User: The target is a cyclic nucleotide-binding domain-containing protein from Alphaproteobacteria.

Target sequence: MTLDDEIENLKRIPLFSAFEPAALQLLAFSLETRLLRANEVLFRCGEESDGGFVLILGSVGLLTNGEKNVSHVVRPWALIGEMALVAPSRRPVTARAVEPSTVLKITRSFFHQLLEQHPGTAAQVHEFFRKRLMNFARHAASGLAGA

Starting minibinder: SDSSFADFLAALMILLLLKIFPNNPKVRKLVEKLKKGKPSKEEVKEIVRAIIKAMPKDIDPDDRIDLEEFLEIFMRKYGVPEEEIEEVLSGMSQ

Predicted starting complex, target first:
Amino acid sequence: MTLDDEIENLKRIPLFSAFEPAALQLLAFSLETRLLRANEVLFRCGEESDGGFVLILGSVGLLTNGEKNVSHVVRPWALIGEMALVAPSRRPVTARAVEPSTVLKITRSFFHQLLEQHPGTAAQVHEFFRKRLMNFARHAASGLAGA
Amino acid sequence: SDSSFADFLAALMILLLLKIFPNNPKVRKLVEKLKKGKPSKEEVKEIVRAIIKAMPKDIDPDDRIDLEEFLEIFMRKYGVPEEEIEEVLSGMSQ
């Protein structure tokens, strides 16, 4: 896969879709590939985060604490652990490869440096999380109308 | 030291509370404490429990996971111990 192909696919991910071209190129150039065997654990629930991952091949199951309840199967191209890119956290779920999979690792320290160098992109990241949480709030407010 | 994103998340919590609970006097008091940056750990947990109670039962799994991580980050910012964070977040398993 070429760098241009990687950049085009990264734009499909909502957080990255509004990134300035220079920031997106630096992101794409700097990511480290990790191969996962089927059933290999990417991270465990309660583990301290150091960043997020982009799934580019295969599939990853997300399991809540208790490990029998797959909440979601993630497909390429998707970002796993987007909150962990911007703040230290403990993983809310276990992530396990369903099949042989490939992920690109984005460390929080690298992401922080990227945003420091690209203030316009930092503003877009803040706006993304603002919109995400306001959408949740709107949904929650609608549900409380019957309460 | 660098808590600028954490300060941004506190501001987002204020907006979220006012959107979900626009006419609740208890929530308004908690919002005023948040604006001053000095809520107690018990007040922080009360805020989070209120958000969890308001969580839609049909919430998309990705949104639930993101919300849980956001709430954990928020509680950590205000010094809630990990054991208490786990206790509060256990309410999201319902």

Reply: Every structure and binding effect described here is predicted by computation, not measured.

User: What does F to L at position 21 of the binder do?

Reply: Predicted binding is weaker. F21, in a loop, rests against target L144, which the smaller leucine hardly reaches. Binder I51 and I59 also lose touch with target F136, so the ring may help seat this region. The starting design remains the incumbent.

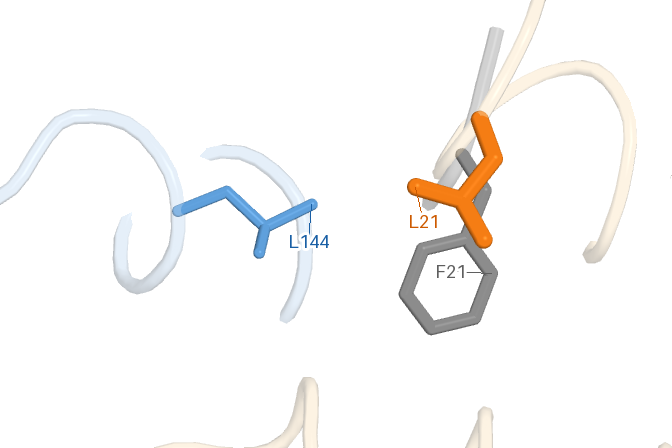
F to L at position 21 beside target L144, with the old side chain gray, the new one orange and target residues blue. Each close-up shows one of several predicted models, with close polar atoms joined by dashes; the description keeps to bonds found in a majority of the models.

User: How about F to M at position 8 with M to F at position 55?

Reply: The calculation disfavors this variant, so it is dropped. M8, in the first helix, keeps the contact with target H126. In the loop, F55 gains packing against target F136 and A140, but binder I51 and P56 lose contacts there. The ring may crowd its neighbors, though neither replacement is tested alone.

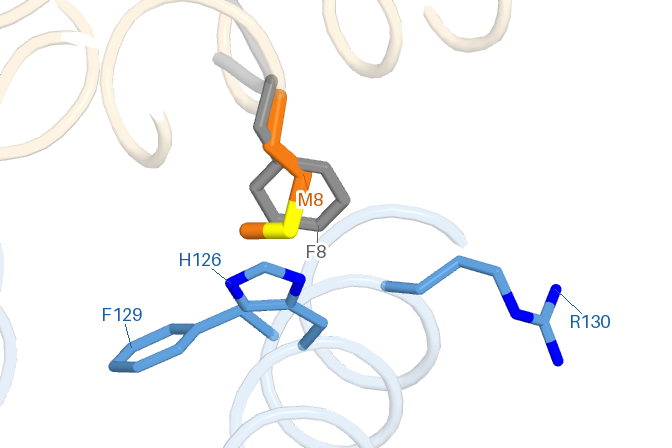
F to M at position 8, with target H126, F129 and R130.

User: And L to V at position 16 with E to G at position 69?

Reply: Predicted binding is essentially unchanged, and the incumbent stays. In the first helix, V16 trades target F136 for L133 and A137. In the fourth, G69 gives up glutamate's packing on target M83, S89 and P92 and its hydrogen bond to S89. Both replacements could be neutral, or they could cancel.

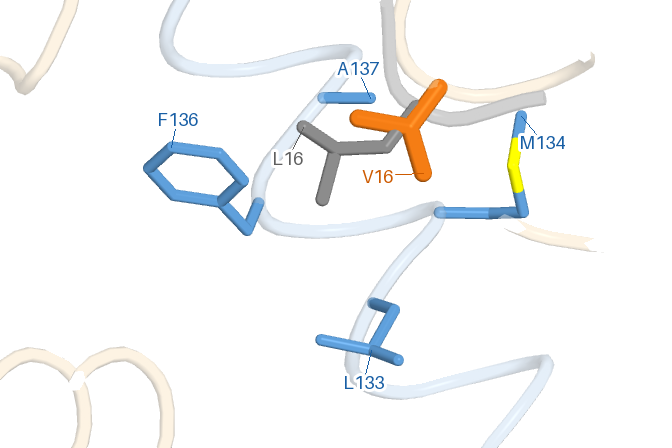
L to V at position 16, with target L133, M134, F136 and A137.

User: What about I to K at position 20 with P to N at position 61?

Reply: This variant is predicted to bind far more weakly and is discarded. I20 lies against target A137 and A140, whereas K20 meets A137 and A141, bringing a charge to a nonpolar patch. N61 gains a hydrogen bond to the backbone of target S71, but removes a proline that may steady the start of the fourth helix. Either could be responsible.

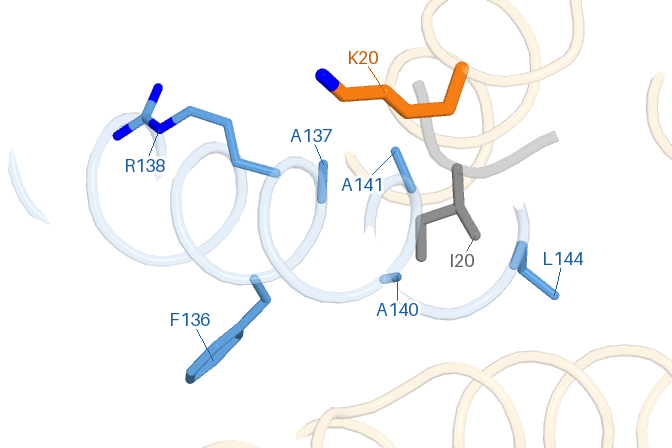
I to K at position 20, with target F136, A137, R138, A140, A141 and L144.

User: What happens with L to V at position 16 alone?

Reply: Predicted binding is stronger, and this variant becomes the incumbent. The side chain again moves from target F136 to L133 and A137, suggesting that compact valine fits this stretch of target helix better. The earlier glycine at binder position 69 therefore probably cancels a gain.

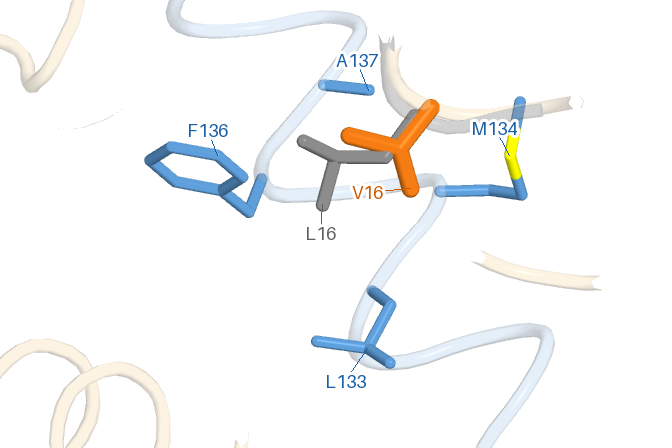
L to V at position 16, with target L133, M134, F136 and A137.

User: How does F to S at position 5 fare with R to V at position 64?

Reply: The modelled interaction gets weaker, so neither is kept. Binder F5 covers target V86 and F129, while the small, polar serine only grazes V86. R64 has little contact to lose, although the salt bridge from neighboring binder D63 to target R132 disappears. Losing the ring is the likelier cause, but the pair cannot prove it.

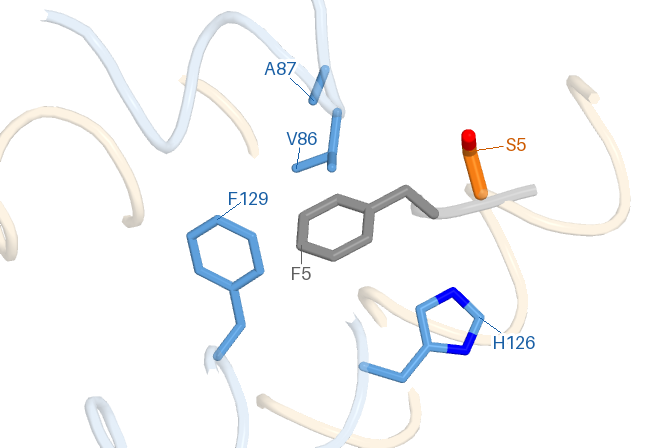
F to S at position 5, with target V86, A87, H126 and F129.

User: And E to V at position 69?

Reply: Predicted binding is about the same, leaving the incumbent in place. Valine loses the hydrogen bond to target S89 but still sits against M83 and P92. That packing, which glycine cannot supply, seems to matter more than the bond.

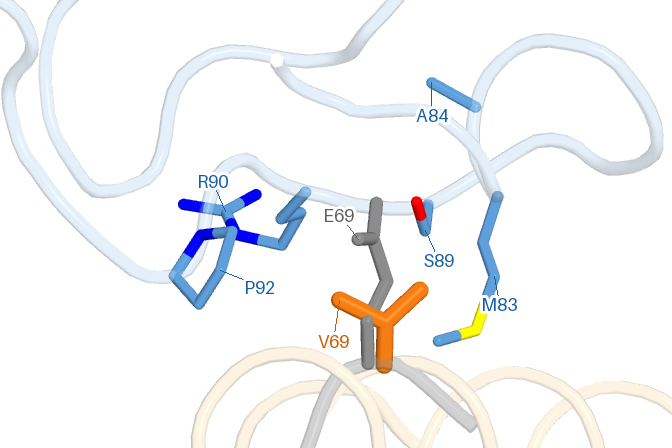
E to V at position 69, with target M83, A84, S89, R90 and P92.

User: What of A to S at position 10 with D to R at position 62?

Reply: The calculation shows no real preference, and the incumbent holds. Binder position 10 makes no lasting target contact either way. R62 still leans on target H72 without aspartate's hydrogen bond, so that bond appears dispensable.

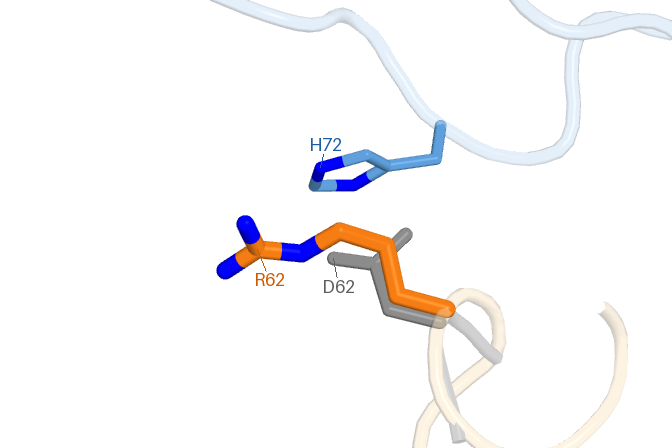
D to R at position 62, with target H72.

User: Does S to L at position 3 matter?

Reply: Predicted binding is unchanged, so serine stays. Neither side chain engages the target from this spot in the first helix, and the added hydrophobic surface apparently has nothing to cover.

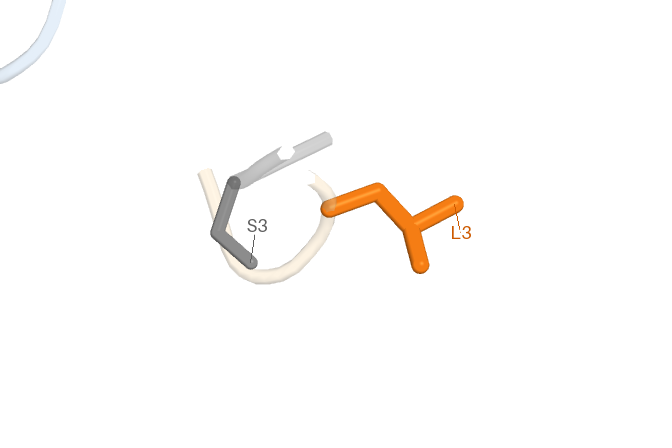
S to L at position 3, with the old binder laid onto the new pose and no target residue near enough to draw.

User: What about P to R at position 56?

Reply: The modelled interaction is about as strong as before, and proline is retained. In this loop, arginine keeps target H139 and A140, reaches G143 and hydrogen-bonds to S142. However, both it and binder I20 lose contact with target F136, which may offset the gains.

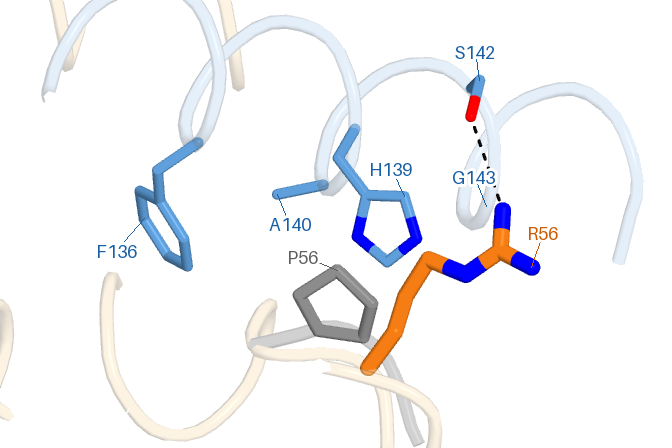
P to R at position 56, with target F136, H139, A140, S142 and G143.

User: And E to D at position 69?

Reply: Predicted binding holds level, so the incumbent stands. The shorter aspartate preserves packing on target M83 and P92 and the hydrogen bond to S89. As with valine, keeping that packing seems to suffice.

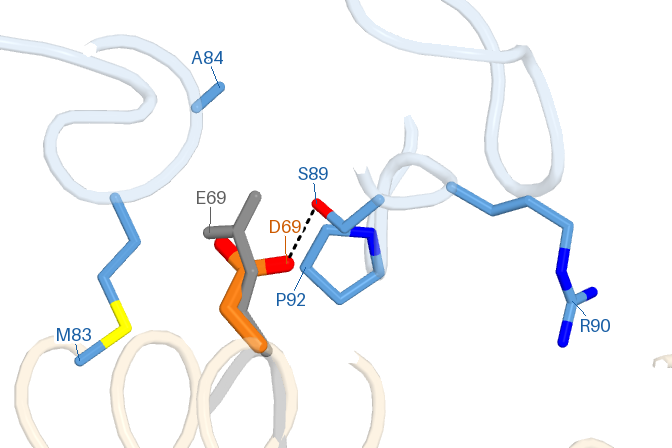
E to D at position 69, with target M83, A84, S89, R90 and P92.

User: What follows from R to I at position 64 with I to K at position 73?

Reply: Predicted binding is greatly reduced, and the pair is rejected. The calculation cannot place this binder reliably, so its contacts offer no explanation. In the incumbent, R64 only brushes target T64, while I73 nestles against target M83, A87 and S89. That makes a charge at position 73 the stronger suspect.

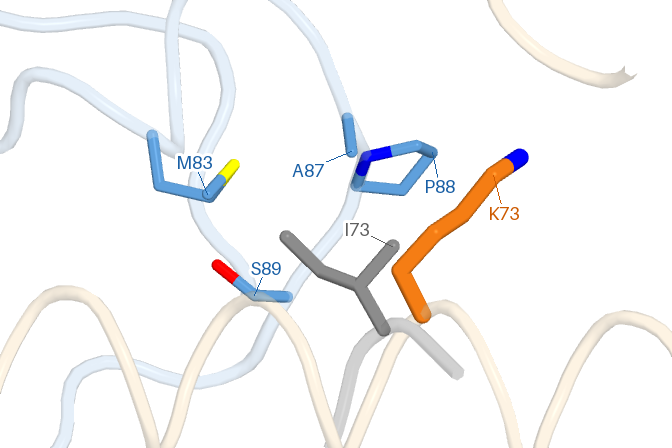
I to K at position 73, with target M83, A87, P88 and S89.

User: How about D to L at position 58?

Reply: It is predicted to bind more weakly, so aspartate stays. D58 hydrogen-bonds from its loop to target H139, whereas leucine finds no stable partner. Binder P56 also loses target F136 and H139, suggesting that this bond holds the loop against the target.

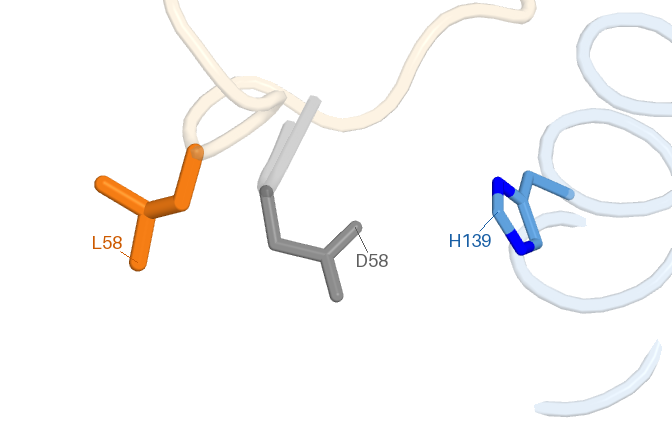
D to L at position 58, with target H139.

User: And S to N at position 1 with D to L at position 66?

Reply: The calculation favors this variant, which becomes the incumbent with both replacements. Binder position 1 stays clear of the target. D66, in the fourth helix, forms a salt bridge with target R132 but lies near the like-charged target E82. Leucine gives up the bridge, removes the repulsion and packs against target M83, F129, R132 and L133. Filling this largely hydrophobic site probably explains the gain, though it is not tested alone.

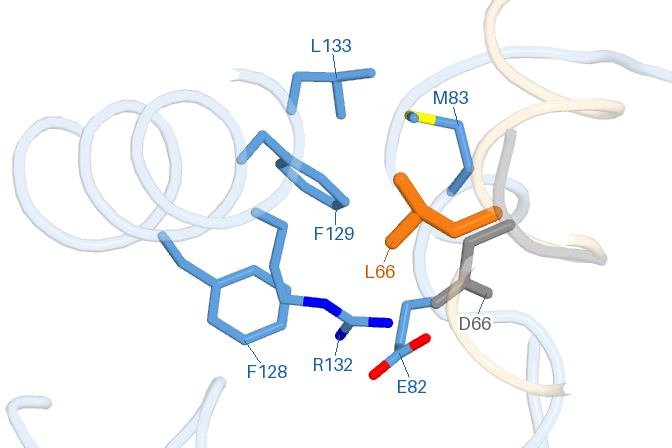
D to L at position 66, with target E82, M83, F128, F129, R132 and L133.

User: What about I to K at position 73 with E to Q at position 82 of the binder?

Reply: Predicted binding is much weaker, and the incumbent is kept. K73 hydrogen-bonds to the backbone of target P88 but abandons M83. Binder Q82 turns a salt bridge with target R90 into a hydrogen bond, and binder E72 loses its hold on R90. Both variants carrying K73 fare very poorly, which points toward lysine without isolating it.

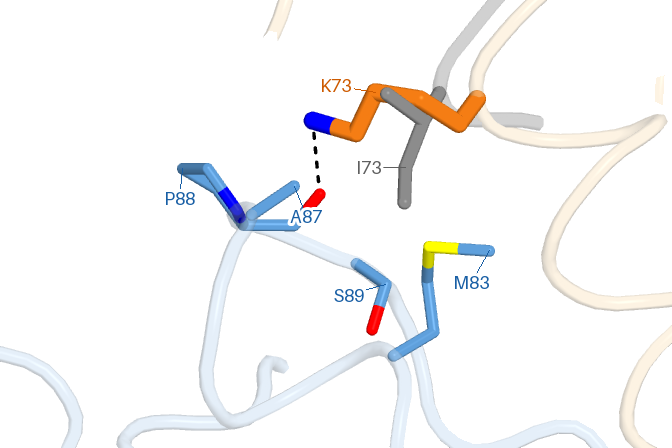
I to K at position 73, with target M83, A87, P88 and S89.

User: Which design is best overall, and what does this target want?

Reply: The best carries S to N at position 1, L to V at position 16 and D to L at position 66. It is predicted to bind far more tightly than the starting design, with a confidently modelled interface.

Final sequence: NDSSFADFLAALMILVLLKIFPNNPKVRKLVEKLKKGKPSKEEVKEIVRAIIKAMPKDIDPDDRILLEEFLEIFMRKYGVPEEEIEEVLSGMSQ

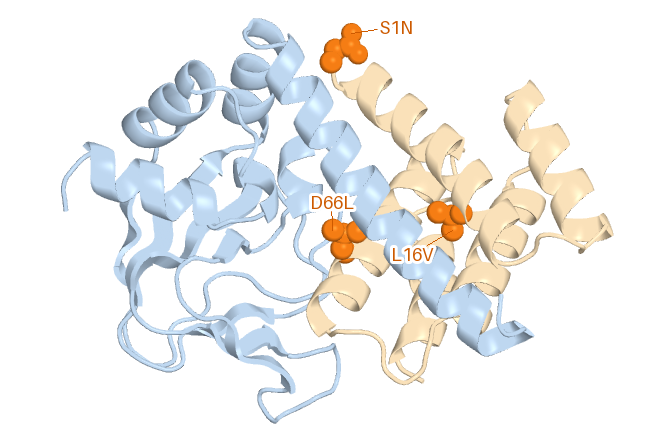
The final complex, with the target pale blue, the binder pale orange and side chains that differ from the start as orange spheres.

The predictions favor well-fitted nonpolar side chains against target M83, F129, L133, F136 and A137. On the binder, that means compact valine at 16 and, judging from paired replacements, leucine at 66, an aromatic ring at 5 and isoleucine at 20 and 73. They also favor F21 against target L144, aspartate at 58 for target H139, and possibly an acid at binder position 82 for target R90.

Binder position 69 seems to need only a side chain that reaches target M83 and P92, while 3, 10, 56 and 62 tolerate the replacements tried. The calculation argues against shrinking the rings at 5 and 21 or removing the hydrogen bond at 58 and, less certainly, against lysine at 20 or 73, an acid at 66 and glycine at 69.